# Fitting a nanobody to a phage gp6-like head-tail connector protein

The surface that this nanobody covers is mostly helical, with a few loop residues, and mixes hydrophobic side chains with polar and charged ones. It belongs to a phage gp6-like head-tail connector protein from Burkholderiales.

The target sequence, possibly one domain of the protein: MTTLQQAKDHLRVDGDDEDTLIGSMIDAATQAALDYLNLDAIPDPVPAPVEAAILLQVGDLYANREAGGDKQYFTNETYRRLLDPYREMGV

The starting nanobody (VHH): EVQLVESGGGLVQPGGSLRLSCAASGSITSNLVMAWYRQAPGKGRELVAGIYLDIYIEYADSVKGRFTISRDNAKNTLYLQMNSLRPEDTAVYYCAFEIIDIRRGGTFEYWGQGTLVTVSS

Predicted starting complex, target first:
């Protein structure tokens, strides 16, 4: 499970002013991972590659939160490589 | 701006060892991914090993048990210890960092120039 403090540590954020925003980004990244994995819940204990993928996406969301940037995005290839072994393949 | 410089490549006999270093300079706020890639002549570039945040390390199947990736955050340096080298490991080895830069508003990818490793008897 990705915690607010884990995300803040990786983002190098001190203080509490952005806690609600970062929490929403964690929720969004967690749901995106669940959708990609085709799972209803993150496995417990959380696999390290899955946790890394969620935190990487939180970092990307946080870095790109401001309007008007022509900014490089984190590539989806790393994300997919981390998550693919844990996907539940339908059919 | 970040600059990456690899070192430690060279000519080595099969079964030998080399240690690659990748020194990062410049202002780094947060590293997402630190990785080594390699490209053999006539082939595409492939991942060798990567460190993802502080929580996951990945190795290509072809190097598992022989190569060890590590880092020194105080020196912003990434290492690759290569043991039991084989002719198939001959390639140019590149380091790559993916870094959050909140001031520039994004995630940025940086590559070194590469260091040649030749494994030949």
């Amino acid at each position: 499970m990705t915690t607010l403090q884990q995300a803040k540590d990786h983002l190098r954020v001190d203080g509490d002013d952005e806690d609600t925003l970062i929490g929403s980004m964690i929720d969004a990244a967690t749901q995106a991972a669940l959708d990609y994995l085709n799972l209803d819940a993150i496995p417990d204990p959380v696999p390290a590659p899955v946790e890394a993928a969620i935190l990487l996406q939180v970092g990307d969301l946080y870095a790109n939160r401001e309007a008007g940037g022509d900014k490089q995005y984190f590539t989806n290839e790393t994300y997919r490589r981390l998550l693919d072994p844990y996907r539940e393949m339908g059919v | 701006e970040v600059q990456l410089v690899e070192s430690g490549g060279g000519l080595v006999q099969p079964g030998g060892s080399l240690r690659l270093s990748c020194a990062a300079s410049g202002s780094i706020t947060s590293n997402l991914v630190m990785a080594w890639y390699r490209q053999a002549p006539g082939k595409g570039r492939e991942l060798v090993a990567g460190i993802y945040l502080d929580i996951y390390i990945e190795y290509a199947d072809s190097v598992k048990g022989r190569f060890t990736i590590s880092r020194d955050n105080a020196k912003n340096t990434l290492y690759l210890q290569m043991n039991s080298l084989r002719p198939e490991d001959t390639a140019v080895y590149y380091c790559a960092f993916e870094i959050i830069d909140i001031r520039r508003g994004g995630t940025f990818e940086y590559w070194g120039q590469g260091t040649l490793v030749t494994v030949s008897s």

Residues are numbered sequentially along each chain, not by an antibody scheme, and every replacement is in the binder. All structures and binding effects here are computed, not measured. Each step modifies the reference, the best design so far, and is compared with it. The first reference is the starting nanobody, which has no reliable placement on the target.

## Step 1

What does I55->Y + F108->Q, in CDR2 and CDR3, do to the design? Predicted affinity stays about level, and the reference is kept. Both positions gain hydrogen-bonding groups, but neither design is placed well enough to show any partners for them.

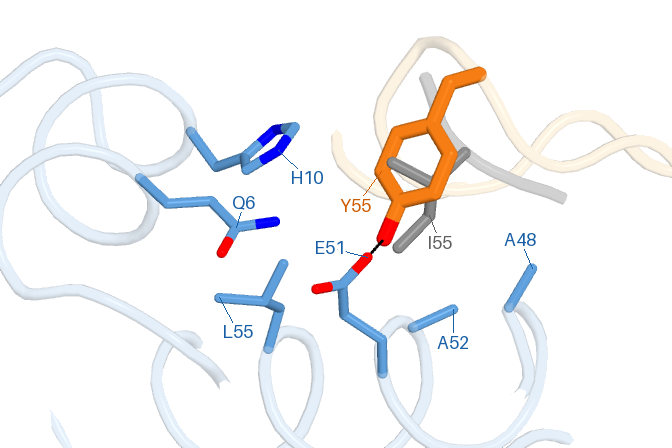
Binder I55->Y near target H10, A48, E51 and A52, with the old side chain gray, the new one orange and target residues blue. Here and below, any dashes link polar atoms that lie close in one sampled model; some don't hold up in repeat predictions, and the text doesn't count them.

## Step 2

How does V33->P in CDR1 fare? Predicted affinity falls, so valine stays. Proline restricts the backbone and removes its amide hydrogen, which may disturb the local fold, though there is no dependable pose to check this against.

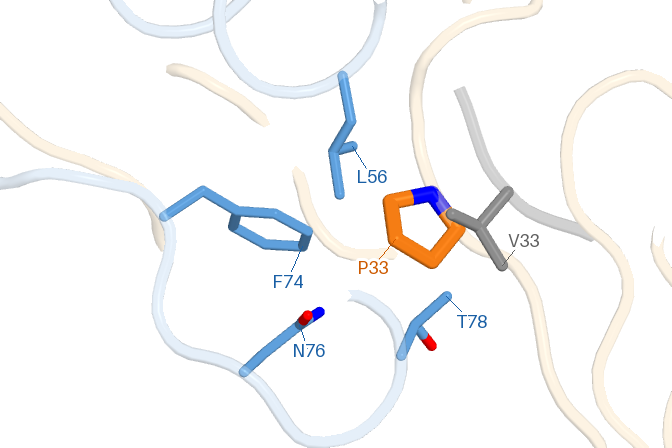
Binder V33->P with target L56, F74, N76 and T78.

## Step 3

What follows from L53->S + D54->Q in CDR2? Expected affinity is essentially unchanged, and the pair is not adopted. The loop gives up a hydrophobic side chain and a negative charge, and its position on the target remains uncertain.

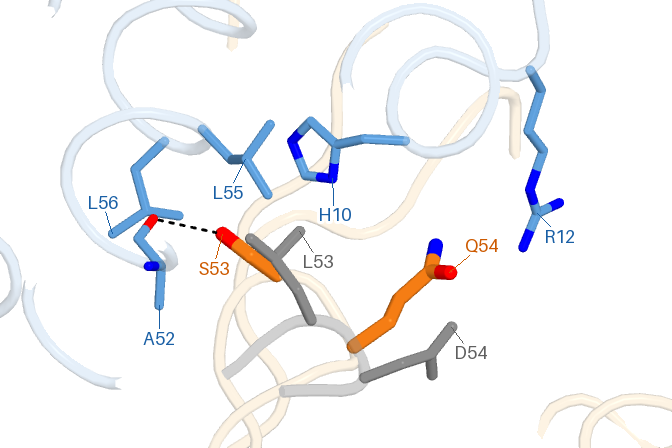
Binder L53->S + D54->Q beside target H10, R12, A52, L55 and L56.

## Step 4

What happens with V33->L + G105->W, in CDR1 and CDR3? The pair is expected to reduce affinity and is dropped. Both replacements add bulk, and losing glycine limits loop flexibility, but without a settled pose the cause is unknown.

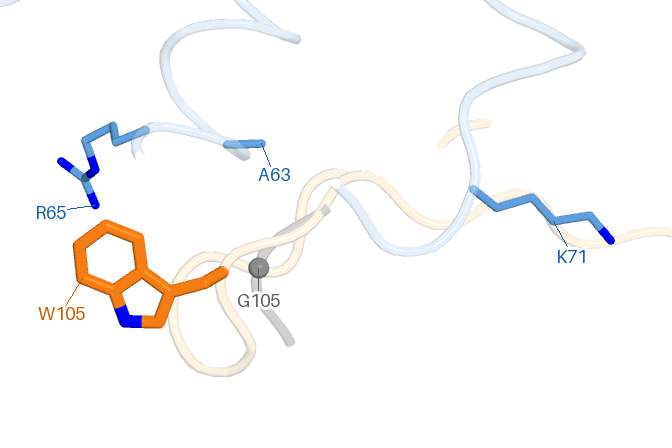
Binder G105->W near target A63, R65 and K71.

## Step 5

Does L32->F in CDR1 make a difference? Predicted affinity rises, and this design becomes the reference.

The nanobody can now be placed on the target, yet its F32 makes no consistent contact there. The gain belongs to this single replacement, although direct contacts do not explain it. One possibility is that the aromatic ring helps organize the binding loops.

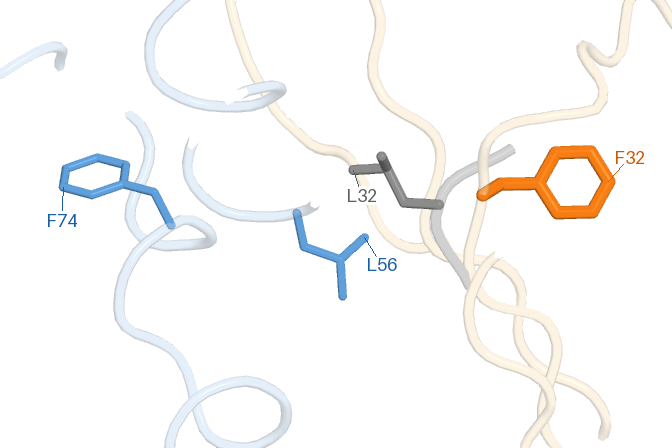
Binder L32->F with target L56 and F74.

## Step 6

How does the design respond to I102->Y + T107->I in CDR3? The modelled interface improves, and both replacements enter the reference.

Binder I102 rests against target Y62. Tyrosine keeps that contact, reaches target A63 and hydrogen-bonds to the backbone of target L11. At binder position 107, threonine hydrogen-bonds to target D60, whereas isoleucine bonds to it through the backbone and lies against target L56, G59 and D60. Binder I100 also gains contact with target A63. Each replacement appears to add packing while supplying a polar link, so either or both could account for the gain.

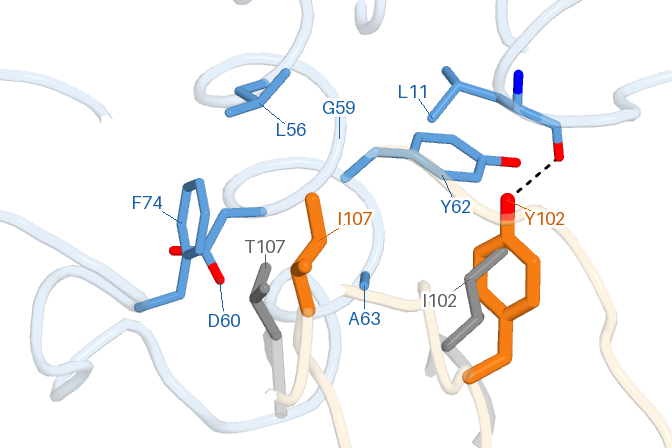
Binder I102->Y + T107->I among target L11, L56, G59, D60, Y62 and A63.

## Step 7

What is the effect of S30->N + L53->Y, in CDR1 and CDR2? Predicted affinity falls sharply, and the reference stands.

Binder S30 hydrogen-bonds to the backbone of target H10, while asparagine only grazes target R12. Tyrosine at 53 keeps leucine's contacts with target H10 and L55 and adds target L56. Elsewhere, binder F32 loses target L56 and binder I100 loses target A63. The missing bond may be costly, or the larger ring may displace its neighbors.

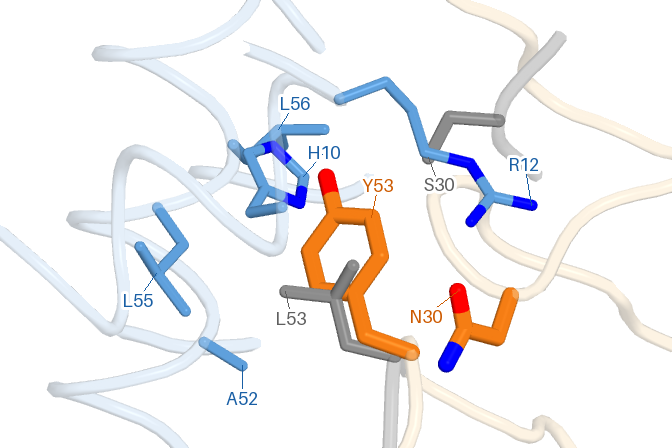
Binder S30->N + L53->Y near target H10, R12, A52, L55 and L56.

## Step 8

Where does L53->M + I55->F in CDR2 leave the design? Predicted affinity holds about steady, so neither replacement is carried forward.

Methionine retains contact with target H10 and L55, extends to target A52 and L56, and bonds through its backbone to target H10. Phenylalanine covers target A48, E51 and A52 as isoleucine does, and adds target L55. These extra contacts bring no evident advantage, for reasons the structure does not reveal.

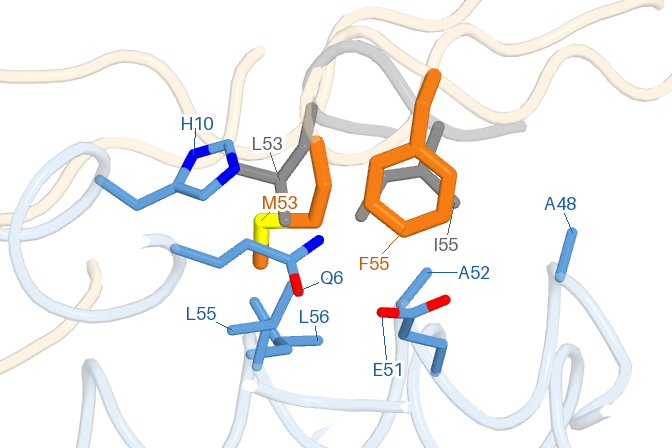
Binder L53->M + I55->F with target H10, A48, E51, A52, L55 and L56.

## Step 9

What about I55->F + Y56->F, side by side in CDR2? The modelled interface deteriorates, and the pair is set aside.

Binder F55 again adds target L55, and binder F56 meets target A48, P49 and L82 just as tyrosine does. Binder L53 and D54 even gain contact with target A52 and H10, respectively, so the contacts do not explain the decline. Suspicion falls on the lost tyrosine hydroxyl, but that change is not tested alone.

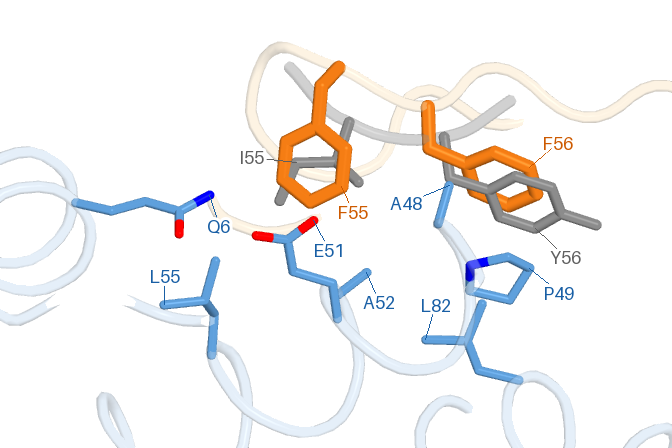
Binder I55->F + Y56->F beside target A48, P49, E51, A52, L55 and L82.

## Step 10

How does Y56->K + E98->D, in CDR2 and CDR3, turn out? It is expected to reduce affinity greatly and is rejected.

Lysine abandons the ring's contacts with target A48, P49 and L82 for a salt bridge with target E51. Aspartate keeps glutamate's hydrogen bond to target T78 and adds a salt bridge with target R81. The nanobody also binds in a different pose. Charged groups must shed water to pair, so the new bridges may be poor compensation for the lost hydrophobic packing.

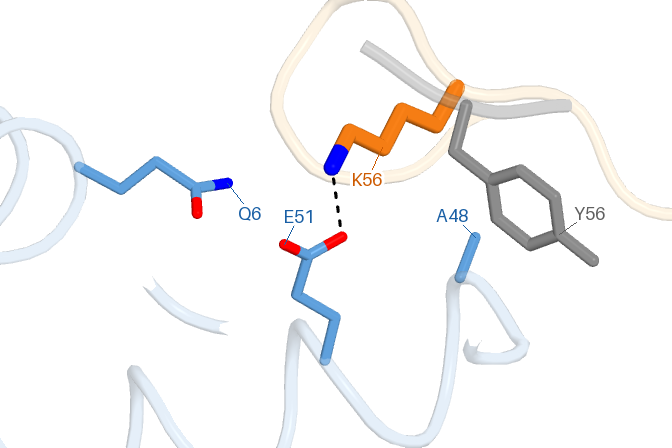
Binder Y56->K near target Q6, A48 and E51, with the old binder laid onto the new pose.

## Step 11

What comes of L53->F + G106->Q, in CDR2 and CDR3? Predicted affinity falls steeply, leaving the reference as it is.

In the reference, binder L53 sits against target H10 and L55, and binder G106 skims target D60, A63 and N64. The variant can no longer be placed reliably. A rigid ring at 53 or a side chain at 106 could crowd the interface.

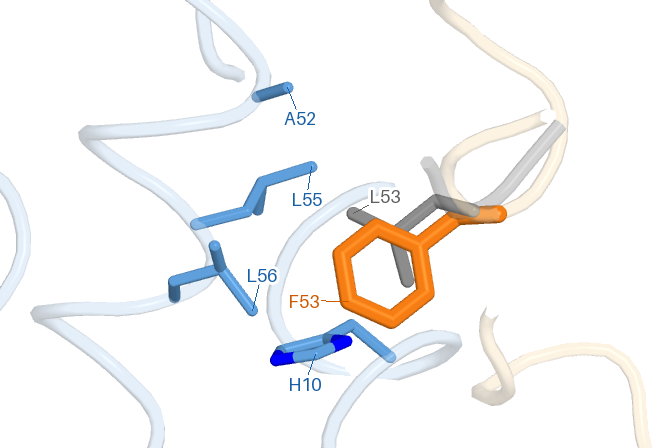
Binder L53->F with target H10, A52, L55 and L56.

## Step 12

What does L53->M + I100->L, in CDR2 and CDR3, bring? The pair is expected to enhance affinity and gives a new reference.

Methionine adds target A52 to leucine's contacts with target H10 and L55. Leucine at 100 stays against target G59 but exchanges target A63 for L11. Binder S30 now leans on target R12, and binder I55 on target L55. Both replacements preserve hydrophobic character while changing shape, which suggests a closer fit. Since methionine also appears in the neutral pair of step 8, it cannot simply be given the credit.

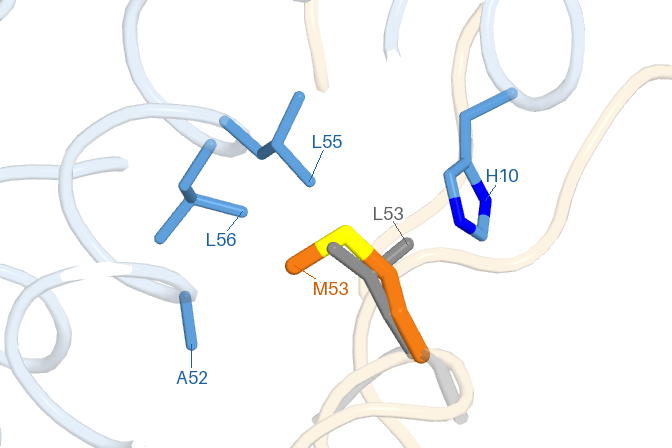
Binder L53->M beside target H10, A52, L55 and L56.

## Step 13

How does N31->I + I55->F, in CDR1 and CDR2, compare? Predicted affinity rises, and the reference takes on both replacements.

Neither side chain at binder position 31 contacts the target consistently, and both at 55 touch target A48, E51, A52 and L55. Nearby, binder M53 gains a backbone hydrogen bond to target H10 as binder D54 loses its bond to that residue. These contacts explain little. The ring may fill its site better, or isoleucine may influence CDR1, but steps 8 and 9 show that I55->F does not guarantee a gain.

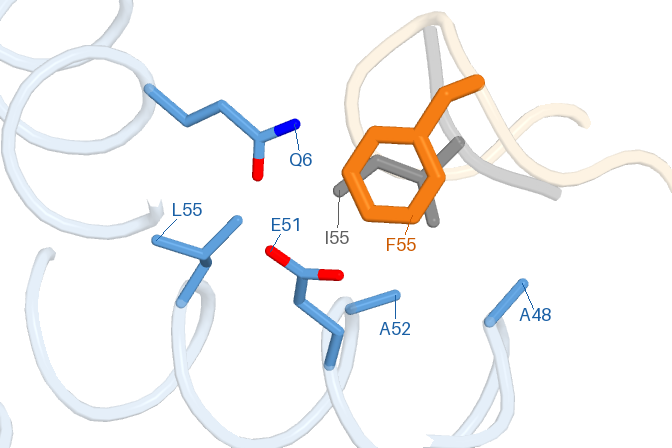
Binder I55->F near target Q6, A48, E51, A52 and L55.

## Step 14

What results from Y56->F + I107->R, in CDR2 and CDR3? The modelled interface deteriorates markedly, and neither is kept.

Phenylalanine preserves the contacts with target A48, P49 and L82. Arginine forms a salt bridge with target D60 but lacks isoleucine's backbone bond to it and contact with target G59. Binder M53 and L100 gain some packing, while binder S30 leaves target R12, and hydrogen bonds vanish from binder M53 to target H10 and from binder E98 to target N76. Accommodating the long, charged side chain may unsettle the wider interface, though the missing hydroxyl could contribute.

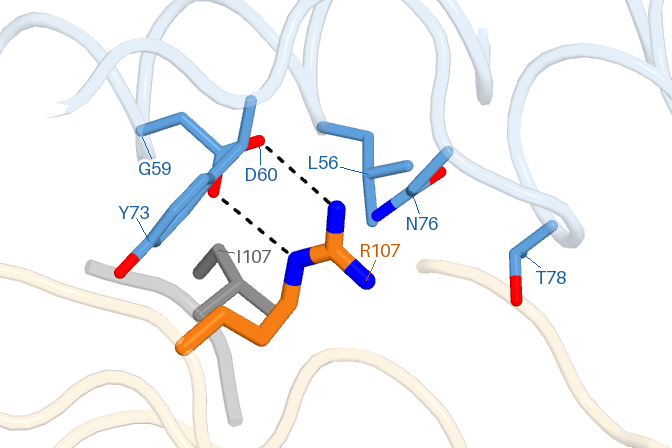
Binder I107->R among target L56, G59, D60, N76 and T78.

## Step 15

Which way does F55->L + G105->T, in CDR2 and CDR3, move the design? Predicted affinity falls, so the reference remains.

Leucine retains target E51 and A52 but loses target A48 and L55. Threonine keeps glycine's backbone bond to target N64 and adds further bonding and packing there, while binder T29 gains contact with target R12. However, binder M53 loses its backbone bond to target H10, and binder E58 its salt bridge with target R81. The losses along CDR2 plausibly outweigh the additions.

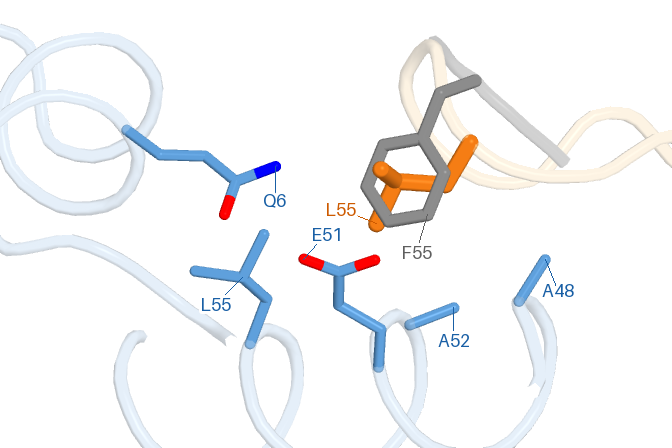
Binder F55->L with target Q6, A48, E51, A52 and L55.

## Step 16

What does G106->E in CDR3 do on its own? It is expected to reduce affinity substantially, and glycine stays.

Glycine lightly brushes target D60, A63, N64 and K71, and glutamate only target D60 and A63. Although binder M53 and L100 gain packing, hydrogen bonds disappear between binder M53 and target H10, binder Y102 and target L11, and binder G105 and target N64. Repulsion from target D60, or the loss of a backbone shape that glycine allows, could be shifting the loop.

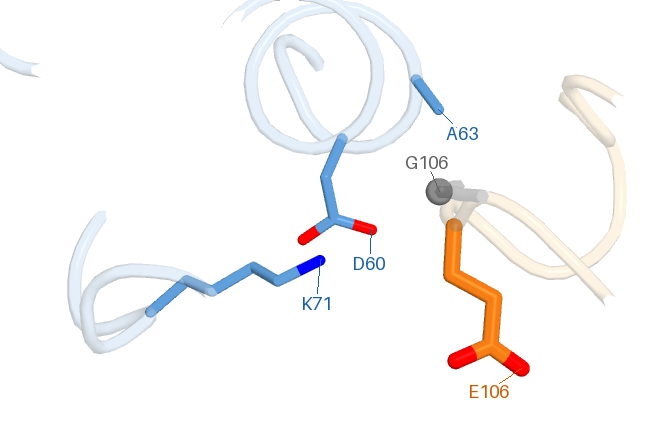
Binder G106->E beside target D60, A63 and K71.

## Step 17

How does I107->H in CDR3 perform? Predicted affinity falls a long way, and the reference keeps isoleucine.

Histidine maintains the backbone bond to target D60 and the packing with target L56 and G59, and adds hydrogen bonds to target H10 and D60. Yet binder M53 loses its backbone bond to target H10 and its contact with target A52, and binder F32 trades target G59 for A52. A polar ring seems to suit this partly hydrophobic site poorly, even when it finds bonding partners.

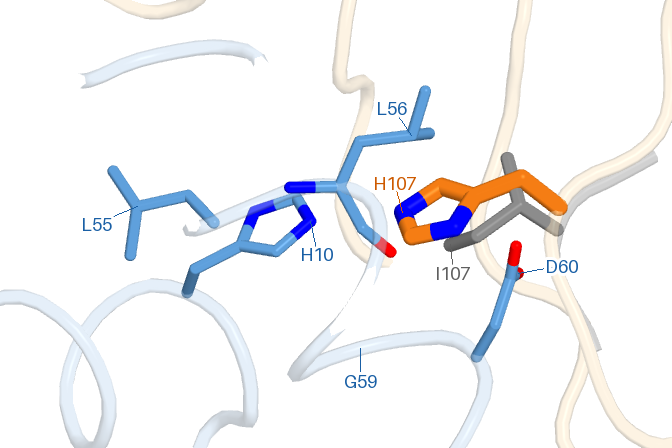
Binder I107->H near target H10, L55, L56, G59 and D60.

## Step 18

What happens with Y56->I + I107->F, in CDR2 and CDR3? The modelled interface deteriorates severely, and the pair is discarded.

In the reference, binder Y56 covers target A48, P49 and L82, and binder I107 fits against target L56, G59 and D60. The variant has no trustworthy pose to compare. Both new side chains are hydrophobic, which suggests that shape also matters at one or both sites.

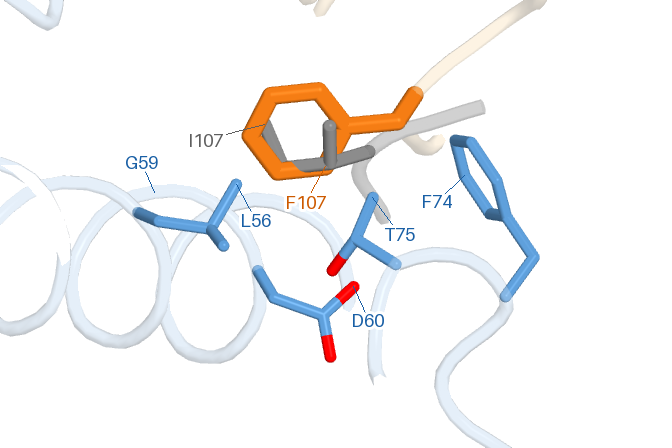
Binder I107->F with target L56, G59, D60, F74 and T75.

## What this target wants from a binder

The best design is the reference from step 13: EVQLVESGGGLVQPGGSLRLSCAASGSITSIFVMAWYRQAPGKGRELVAGIYMDFYIEYADSVKGRFTISRDNAKNTLYLQMNSLRPEDTAVYYCAFEILDYRRGGIFEYWGQGTLVTVSS

It carries N31->I + L32->F + L53->M + I55->F + I100->L + I102->Y + T107->I. Its predicted affinity is far above that of the start, and its interface is modelled with confidence.

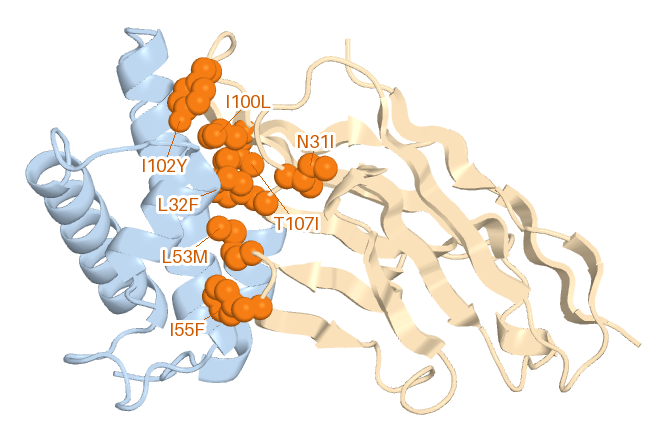
The whole final complex, with the target pale blue, the binder pale orange and side chains that differ from the start as orange spheres.

The predictions favor closely fitted hydrophobic and aromatic side chains across the target's helices. In CDR2, flexible M53 meets target H10, A52 and L55, the F55 ring covers target A48, E51, A52 and L55, and Y56 lies over target A48, P49 and L82. In CDR1, F32 ends up against target H10, L56 and G59. CDR3 supplies aliphatic L100 and I107 around target G59, along with Y102, which both packs against target Y62, A63 and E66 and bonds to the backbone of target L11.

The favored design also keeps a network of polar links. Binder T29 bonds to target R12, binder S30 and M53 to target H10, and binder E98 to target N76 and T78. Binder Y37, Y52 and E58 converge on target R81, while the backbones of binder G105 and I107 hold target N64 and D60.

Single replacements argue most clearly against glutamate at binder position 106, histidine at 107 and, in the starting design, proline at 33. Paired replacements suggest, less directly, avoiding aromatic rings at 53 and preserving tyrosine at 56. Every variant that gives up binder G106 or I107 fares far worse, so the predictions favor keeping both, and they do not favor new salt bridges or hydrogen bonds that come at the expense of the existing fit.